Designing a minibinder against a DUF4325 protein

The target was a DUF4325 domain-containing protein from Burkholderiales. Its binding site combined loops rich in serine and threonine with the faces of neighbouring helices.

Target sequence: MSQTVIDFGKLEGPVFTGRPRGEQLRTKLGVDALDESDQVVEVKIPDTTYSVSSSFVLGLFGKSVVHAGSKQAFYEKFHFQTSQLFRDVVDTCVTRALQNKTLFDH

Starting binder, a helical design of 85 residues: SQKETAKEIYEEVLKSESDKELLEKAYKKYGYDPKDGDIPNQVLYYLSAMGKITKKEFKKLAKFYRKNPEKKILKSLKKLIKKYQ

Computed backbone of the complex, before any changes:
């Protein structure tokens, strides 16, 4: 199967903040379609990244977390290559999204 | 650009007279959430882009604001800007 790579080092950074910016990037990258596919998505957050906020991750991947239905299922599909610092941010987003699925009723 | 966005937030912090004013403007214009440290991250990035703080200092301060998101954010940010002028 082909594999999609989302590389934060190649996106407009190095600061990734704001839920609307995350949502805009989700649309640009076609993440809704990736959620429906059987592709594994590789997500790279390199050490050149200054900051990634949980709200940005929520905009970008929050719907994917809900679509996957669990933390395990989400990470089986989205493989993060990142420092523990940024992994903790993603974990916070995942927990938040699963606790309040109404955040994505658009 | 992110540098231009960061400059705008930096200047908005300097102009704002209350935390409520700052948060309302940032929420409406950028969709920022004080609980995630979005506003501090932009101020810190602008300070870093001007060479006033290192990347290591950025990360330490960003972590602080993420863990203390709602406590006197405007006054704290104005003091930070003054410290590194």
């Amino acid at each position: 199967m082909s594999q999609t790579v989302i590389d934060f080092g190649k996106l407009e950074g190095p600061v990734f903040t704001g839920r609307p910016r995350g949502e805009q990037l989700r649309t640009k990258l076609g993440v809704d379609a990736l959620d429906e596919s059987d592709q594994v998505v590789e997500v790279k957050i390199p050490d050149t990244t200054y900051s990634v906020s949980s709200s940005f991750v929520l905009g970008l991947f929050g719907k994917s977390v809900v679509h996957a239905g669990s933390k395990q299922a989400f990470y089986e599909k989205f493989h993060f290559q990142t420092s523990q610092l940024f992994r903790d941010v993603v974990d916070t987003c995942v927990t938040r999204a699963l606790q309040n699925k109404t955040l994505f009723d658009h | 650009s992110q540098k231009e966005t960061a400059k705008e937030i930096y200047e908005e912090v300097l102009k704002s007279e209350s935390d409520k004013e700052l948060l309302e403007k940032a929420y409406k214009k950028y969709g920022y959430d004080p609980k995630d440290g979005d506003i501090p991250n932009q101020v810190l990035y602008y300070l870093s882009a001007m060479g006033k703080i290192t990347k290591k200092e950025f990360k330490k301060l960003a972590k602080f604001y993420r863990k203390n998101p709602e406590k006197k954010i405007l006054k704290s940010l104005k003091k930070l800007i003054k410290k590194y002028q």

At the start, binder Asp36 and Asp38 lay against the target's serines at positions 53 to 55, while binder Tyr45 and Phe58 packed against target Tyr50. All structures and effects on binding described here were computed, not measured. Each mutant was made from, and compared with, the best design so far, called the template.

1. Methionine in place of Asp38, with leucine in place of Phe58, was predicted to weaken binding greatly. In the binder's third helix, Asp38 had hydrogen-bonded to target Ser53, Ser55 and the Gly18 backbone; in its fourth, Phe58 had rested against target Tyr50 and Ser51. The mutant could not be placed reliably on the target, and neither substitution could be blamed alone.

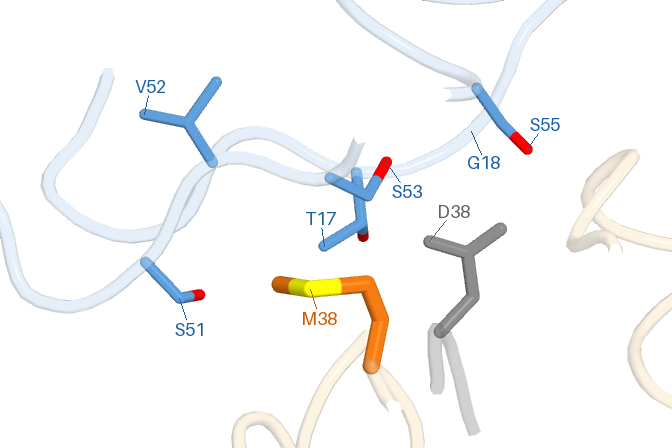
Methionine (orange) in place of binder Asp38 (gray), with target residues including Gly18, Ser53 and Ser55 in blue. Only one of the repeated predictions is pictured each time, with dashes for its possible hydrogen bonds; the text goes by what most predictions agree on, which may be fewer bonds.

2. With phenylalanine in place of Gln2 and methionine in place of Phe58, computed binding went down sharply. Gln2, in the binder's first helix, had hydrogen-bonded to target Arg21, which a phenyl ring cannot do. No dependable complex emerged to show whether that loss or the change at position 58 mattered more.

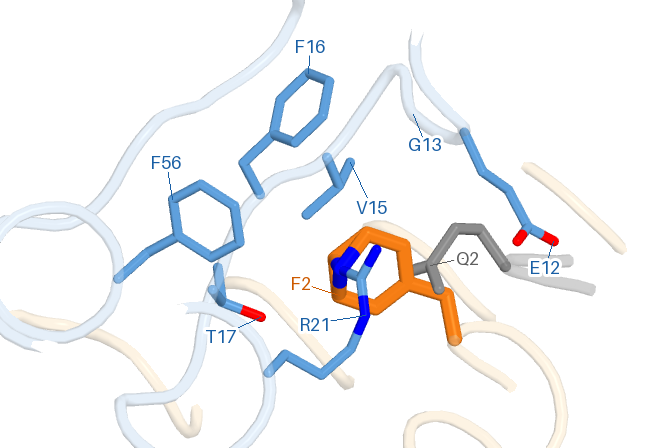
Phenylalanine in place of binder Gln2, with target Glu12, Gly13 and Arg21.

3. Valine in place of Asp38 came out far behind in the prediction. The binder's position became uncertain after this single change. Valine cannot accept hydrogen bonds from the target's serine hydroxyls or Gly18 backbone, suggesting that the carboxylate had anchored the interface.

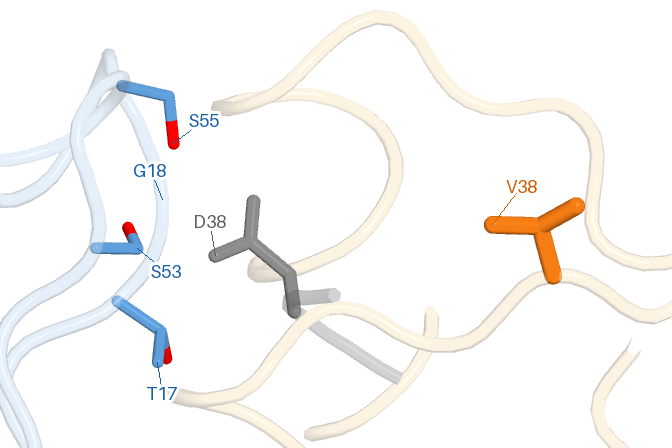
Valine in place of binder Asp38, overlaid on the template's pose, with target Thr17, Gly18, Ser53 and Ser55.

4. A mutant with valine in place of Asp36 and tyrosine in place of Gln42 was predicted to bind far worse. Asp36, in a binder loop, had hydrogen-bonded to target Ser55 and formed a salt bridge with target Arg96. Gln42, in the binder's third helix, had hydrogen-bonded to target Thr17. Disturbing these polar links may explain why no convincing complex was found.

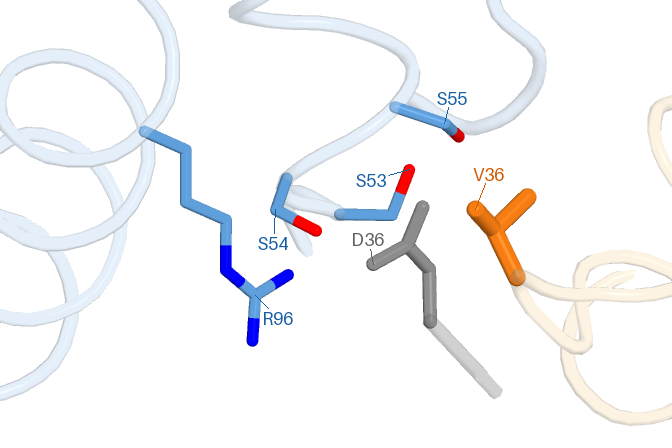
Valine in place of binder Asp36, with target Ser54, Ser55 and Arg96.

5. Asparagine in place of Asp36, with tyrosine in place of Lys55, reduced predicted binding. Lys55, in the binder's fourth helix, had contacted target Tyr50 and hydrogen-bonded to the backbone of target Asp47. Asparagine gives up charge but can still hydrogen-bond, perhaps making it milder than valine, though the partner substitutions differed and the docking was again uncertain.

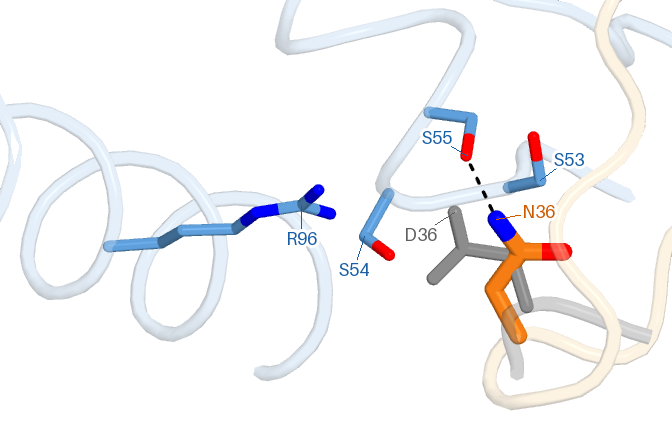
Asparagine in place of binder Asp36, with target Ser54, Ser55 and Arg96.

6. Glutamate in place of Gly31 and leucine in place of Asp36 were together predicted to weaken binding severely. Gly31, in a binder loop, had grazed target Gly18, Arg19 and Pro20. Crowding there or losing the aspartate's polar bonds could have been responsible, but there was no trustworthy structure to inspect. The starting design remained the template.

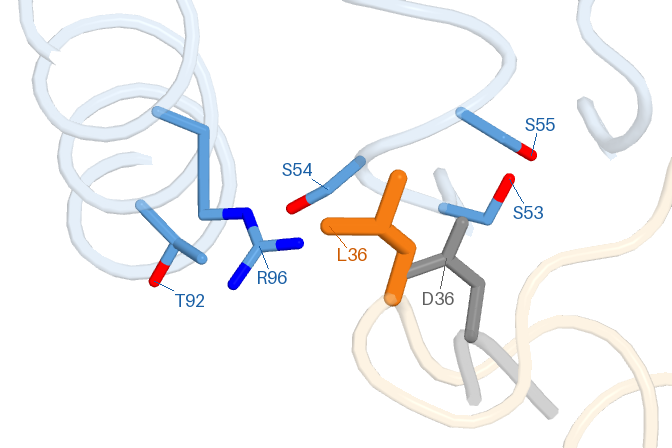
Leucine in place of binder Asp36, with target Ser54, Ser55 and Arg96.

7. Phenylalanine in place of Arg66 improved predicted binding. From the binder's fourth helix, arginine had only brushed target Leu85, whereas the ring lay against target Asp88 and Val89. A flat, nonpolar side chain probably covered this helix face better than a flexible, charged one. This mutant became the template.

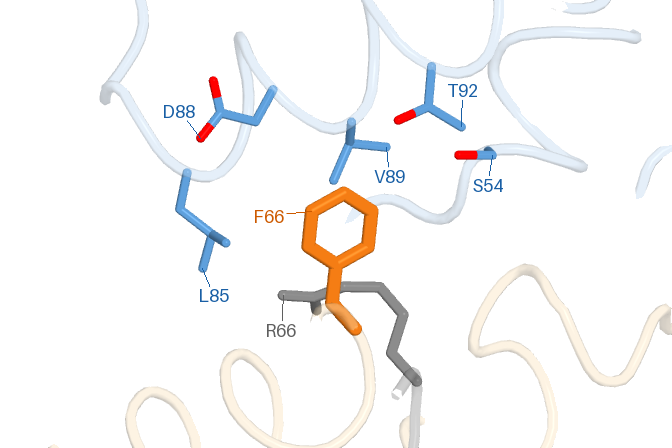
Phenylalanine in place of binder Arg66, with target Leu85, Asp88 and Val89.

8. With glutamate in place of Lys15 and leucine in place of Ala49, computed binding went up. Neither position, in the binder's first and third helices respectively, had steady target contact before or after. Binder Phe66 now also reached target Thr92, but the contacts offered no direct explanation. Both substitutions were carried forward.

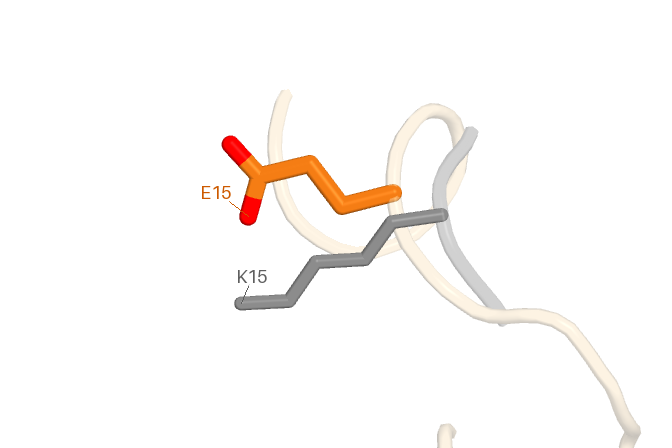
Glutamate in place of binder Lys15, with no target residue near enough to draw.

9. Leucine in place of both Tyr45 and Phe66 left predicted binding much reduced. Tyr45, in the binder's third helix, had covered target Pro14, Val15 and Tyr50; leucine kept only Val15. At position 66, packing against target Asp88, Val89 and Thr92 dwindled to a light touch on Val89. The smaller side chains apparently could not span these surfaces.

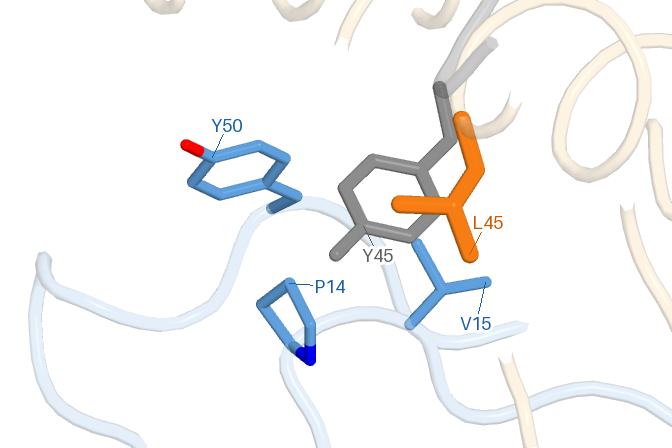
Leucine in place of binder Tyr45, with target Pro14, Val15 and Tyr50.

10. Glutamate in place of Thr5 came out behind in the prediction. Threonine, in the binder's first helix, had made no steady contact, and glutamate merely skimmed target Thr17 and Arg21 without forming a salt bridge. Hydrogen bonds from binder Gln2 to target Arg21 and from binder Asp36 to target Ser55 disappeared, perhaps outweighing Gln2's new bond to the backbone of target Val15.

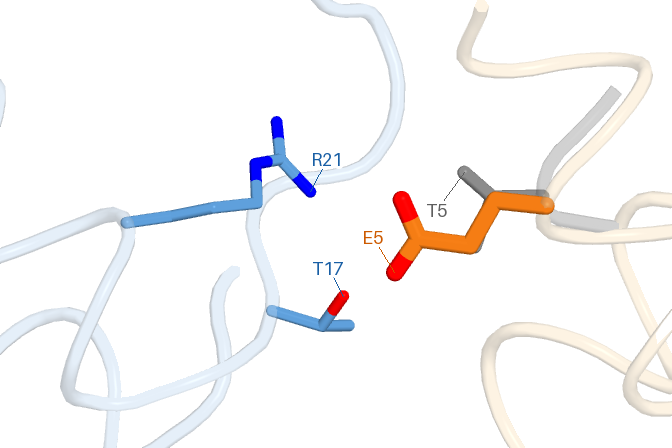
Glutamate in place of binder Thr5, with target Thr17 and Arg21.

11. With leucine in place of both Asp33 and Asp38, the mutant was predicted to bind much worse. It found no well-defined position on the target. Asp33, in a binder loop, had scarcely reached target Ser55, so losing Asp38's hydrogen bonds was the likelier cause, in keeping with mutant 3.

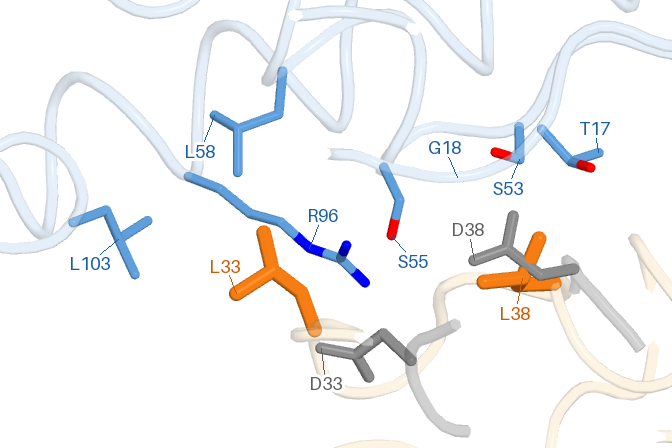
Leucine in place of binder Asp38 and Asp33, with target Gly18, Ser53, Ser55 and Arg96.

12. Glutamine in place of Asp33, with histidine in place of Tyr45, sent computed binding steeply down. Histidine is smaller and more polar than tyrosine and may have suited target Pro14, Val15 and Tyr50 poorly. The modelled complex was unreliable, however, and a cost at position 33 could not be excluded.

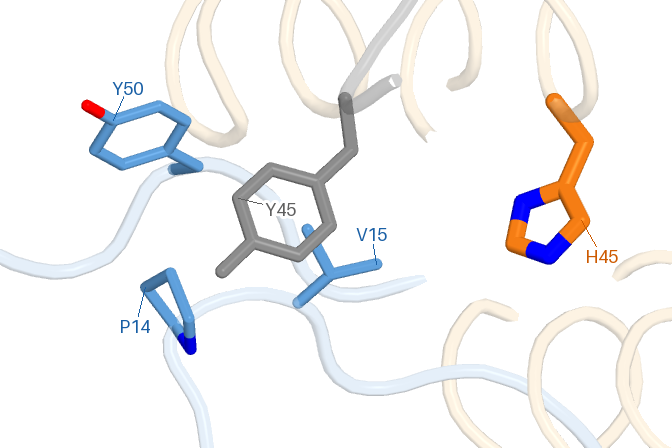
Histidine in place of binder Tyr45, overlaid on the template's pose, with target Pro14, Val15 and Tyr50.

13. Methionine in place of both Asn41 and Tyr45 was predicted to weaken binding greatly. Asn41, in the binder's third helix, had sat against target Ser51; the methionines' contacts could not be established. The result fitted a preference for tyrosine at position 45, although that residue was never changed alone.

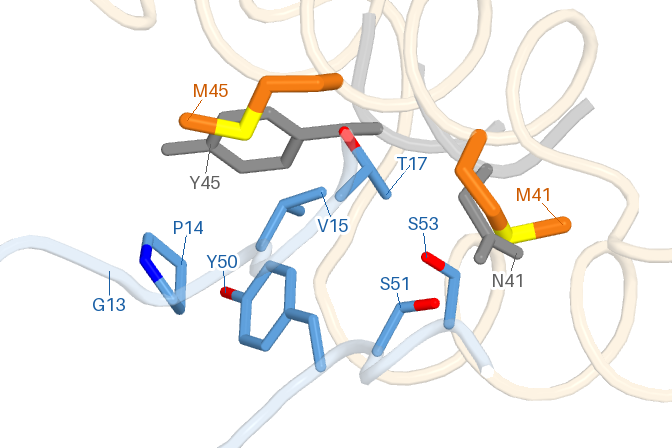
Methionine in place of binder Tyr45 and Asn41, with target Pro14, Val15, Tyr50 and Ser51.

14. Isoleucine in place of Gln2, with phenylalanine in place of Ala62, came out ahead in the prediction. Isoleucine gave up the hydrogen bond to target Arg21 and made only glancing contacts. In the binder's fourth helix, where alanine had made no steady contact, Phe62 packed against target Ser51, Leu85 and Phe86. This largely hydrophobic packing plausibly helped, though it was not tested separately. Both substitutions entered the template.

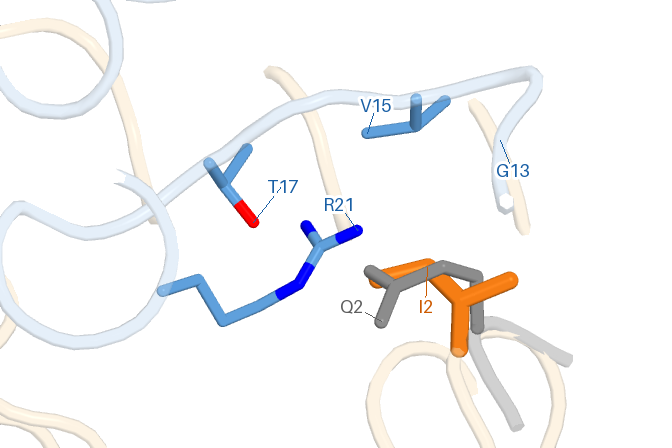
Isoleucine in place of binder Gln2, with target Gly13, Val15, Thr17 and Arg21.

15. With threonine in place of Tyr32 and alanine in place of Phe58, predicted binding was sharply reduced. Tyr32 had reached from a binder loop to cover target Thr17 and Gly18 and hydrogen-bond to Thr17; the shorter threonine lost these contacts. Binder Ala58 kept target Tyr50 but lost Ser51. New contacts elsewhere, including binder Ser48 with target Tyr50, apparently could not replace the two rings.

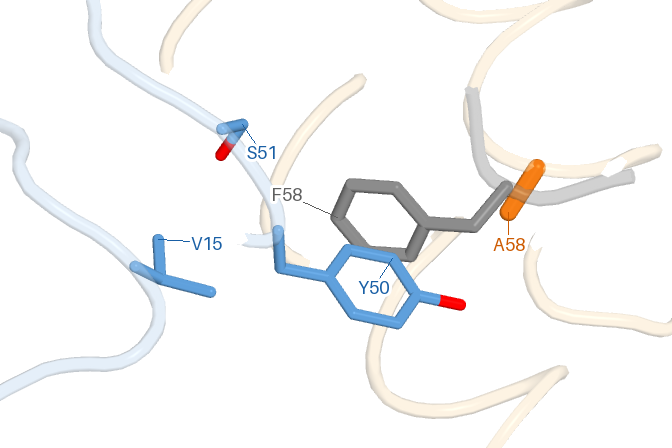
Alanine in place of binder Phe58, with target Val15, Tyr50 and Ser51.

16. A mutant with leucine in place of Ser48 and tyrosine in place of Phe66 was predicted to bind worse. In the binder's third helix, Leu48 pressed against target Tyr50, which serine had only brushed. Binder Tyr66 lay on target Leu85, Asp88 and Val89, adding hydrogen bonds to target Thr92 and the Asp88 backbone. These richer contacts did not explain the decline.

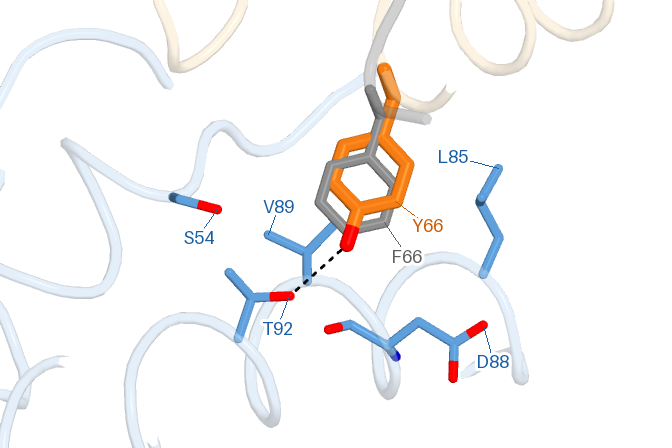
Tyrosine in place of binder Phe66, with target Leu85, Asp88, Val89 and Thr92.

17. Alanine in place of Asp38, with leucine in place of Lys55, came out far behind in the prediction. Alanine still touched target Thr17 and leucine still touched target Tyr50, but their predecessors' hydrogen bonds to target Gly18, Ser53, Ser55 and Asp47 were gone. As with the other nonpolar residues at position 38, missing polar bonds were a likely cause.

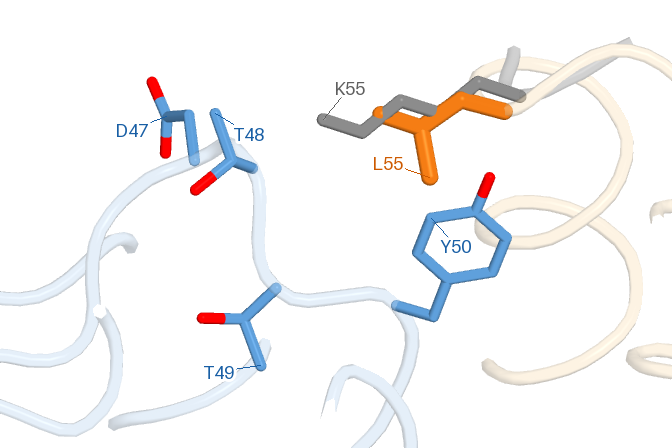
Leucine in place of binder Lys55, with target Asp47, Thr48 and Tyr50.

18. Glutamate in place of Thr5, now on the template carrying Ile2 and Phe62, lowered computed binding. Where threonine had made no steady contact, glutamate just grazed target Arg21. As in mutant 10, binder Asp36 lost its hydrogen bond to target Ser55, suggesting an indirect cost that a nearby opposite charge did not repay.

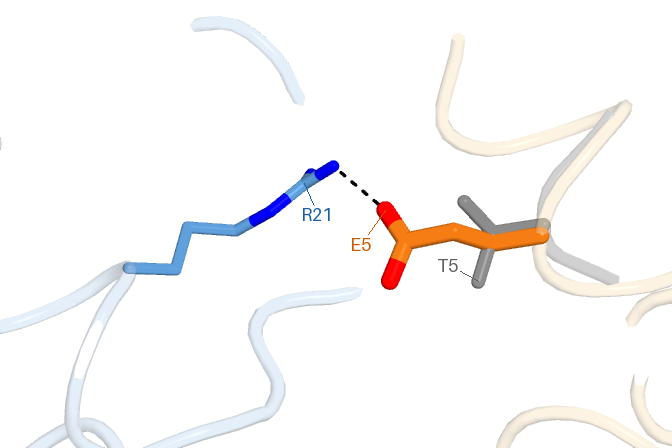
Glutamate in place of binder Thr5, with target Arg21.

19. Serine in place of Asn41 and tyrosine in place of Lys67 were together predicted to strengthen binding. Serine exchanged asparagine's packing against target Thr17 and Ser51 for a hydrogen bond to Ser51. In the binder's fourth helix, Tyr67 replaced a salt bridge to target Asp88 with a hydrogen bond, and lay against both Asp88 and target Leu85. Either change could have helped, and both were kept.

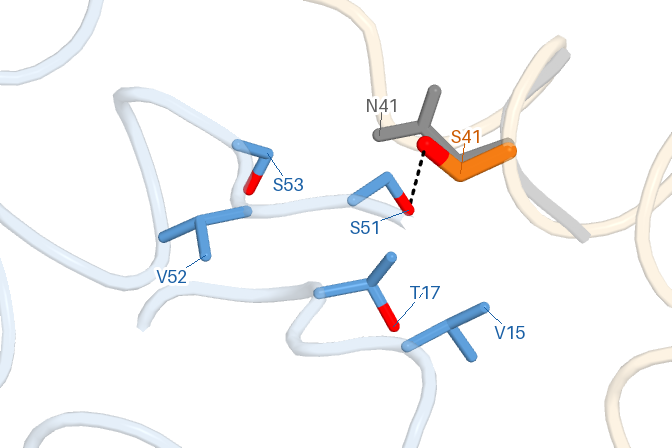
Serine in place of binder Asn41, with target Thr17, Ser51 and Ser53.

Mutant 19 was the best design overall and was predicted to bind far better than the starting binder. It carried the new residues Ile2, Glu15, Ser41, Leu49, Phe62, Phe66 and Tyr67.

Final sequence: SIKETAKEIYEEVLESESDKELLEKAYKKYGYDPKDGDIPSQVLYYLSLMGKITKKEFKKLFKFYFYNPEKKILKSLKKLIKKYQ

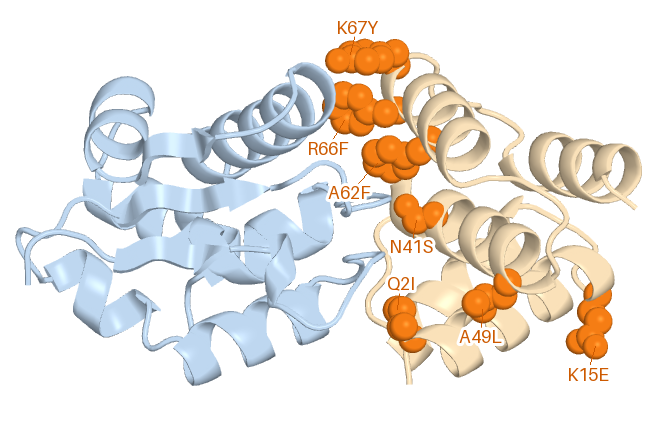
The whole final complex, with the target pale blue, the binder pale orange and side chains that differ from the start as orange spheres.

The predictions favored a polar anchor flanked by aromatic packing. The anchor was binder Asp38, hydrogen-bonded in the final design to target Ser53 and the Gly18 backbone. Around it, binder Asp36, Ser41 and Gln42 bonded to target Ser55, Ser51 and Thr17 respectively. Binder Asp33 paired with target Arg96, and binder Lys55 and Lys59 reached the backbone of target Asp47.

For packing, the predictions favored keeping binder Tyr32 over target Thr17 and Gly18, and binder Tyr45 and Phe58 around target Val15 and Tyr50. They also favored rings along the binder's fourth helix, with Phe62, Phe66 and Tyr67 facing the target helix bearing Leu85, Asp88 and Val89. Among all these preferences, only Asp38 and Phe66 were isolated by single substitutions. The changes to avoid, by the same predictions, were nonpolar residues at binder positions 36 and 38, smaller replacements for the interface rings, and glutamate at position 5.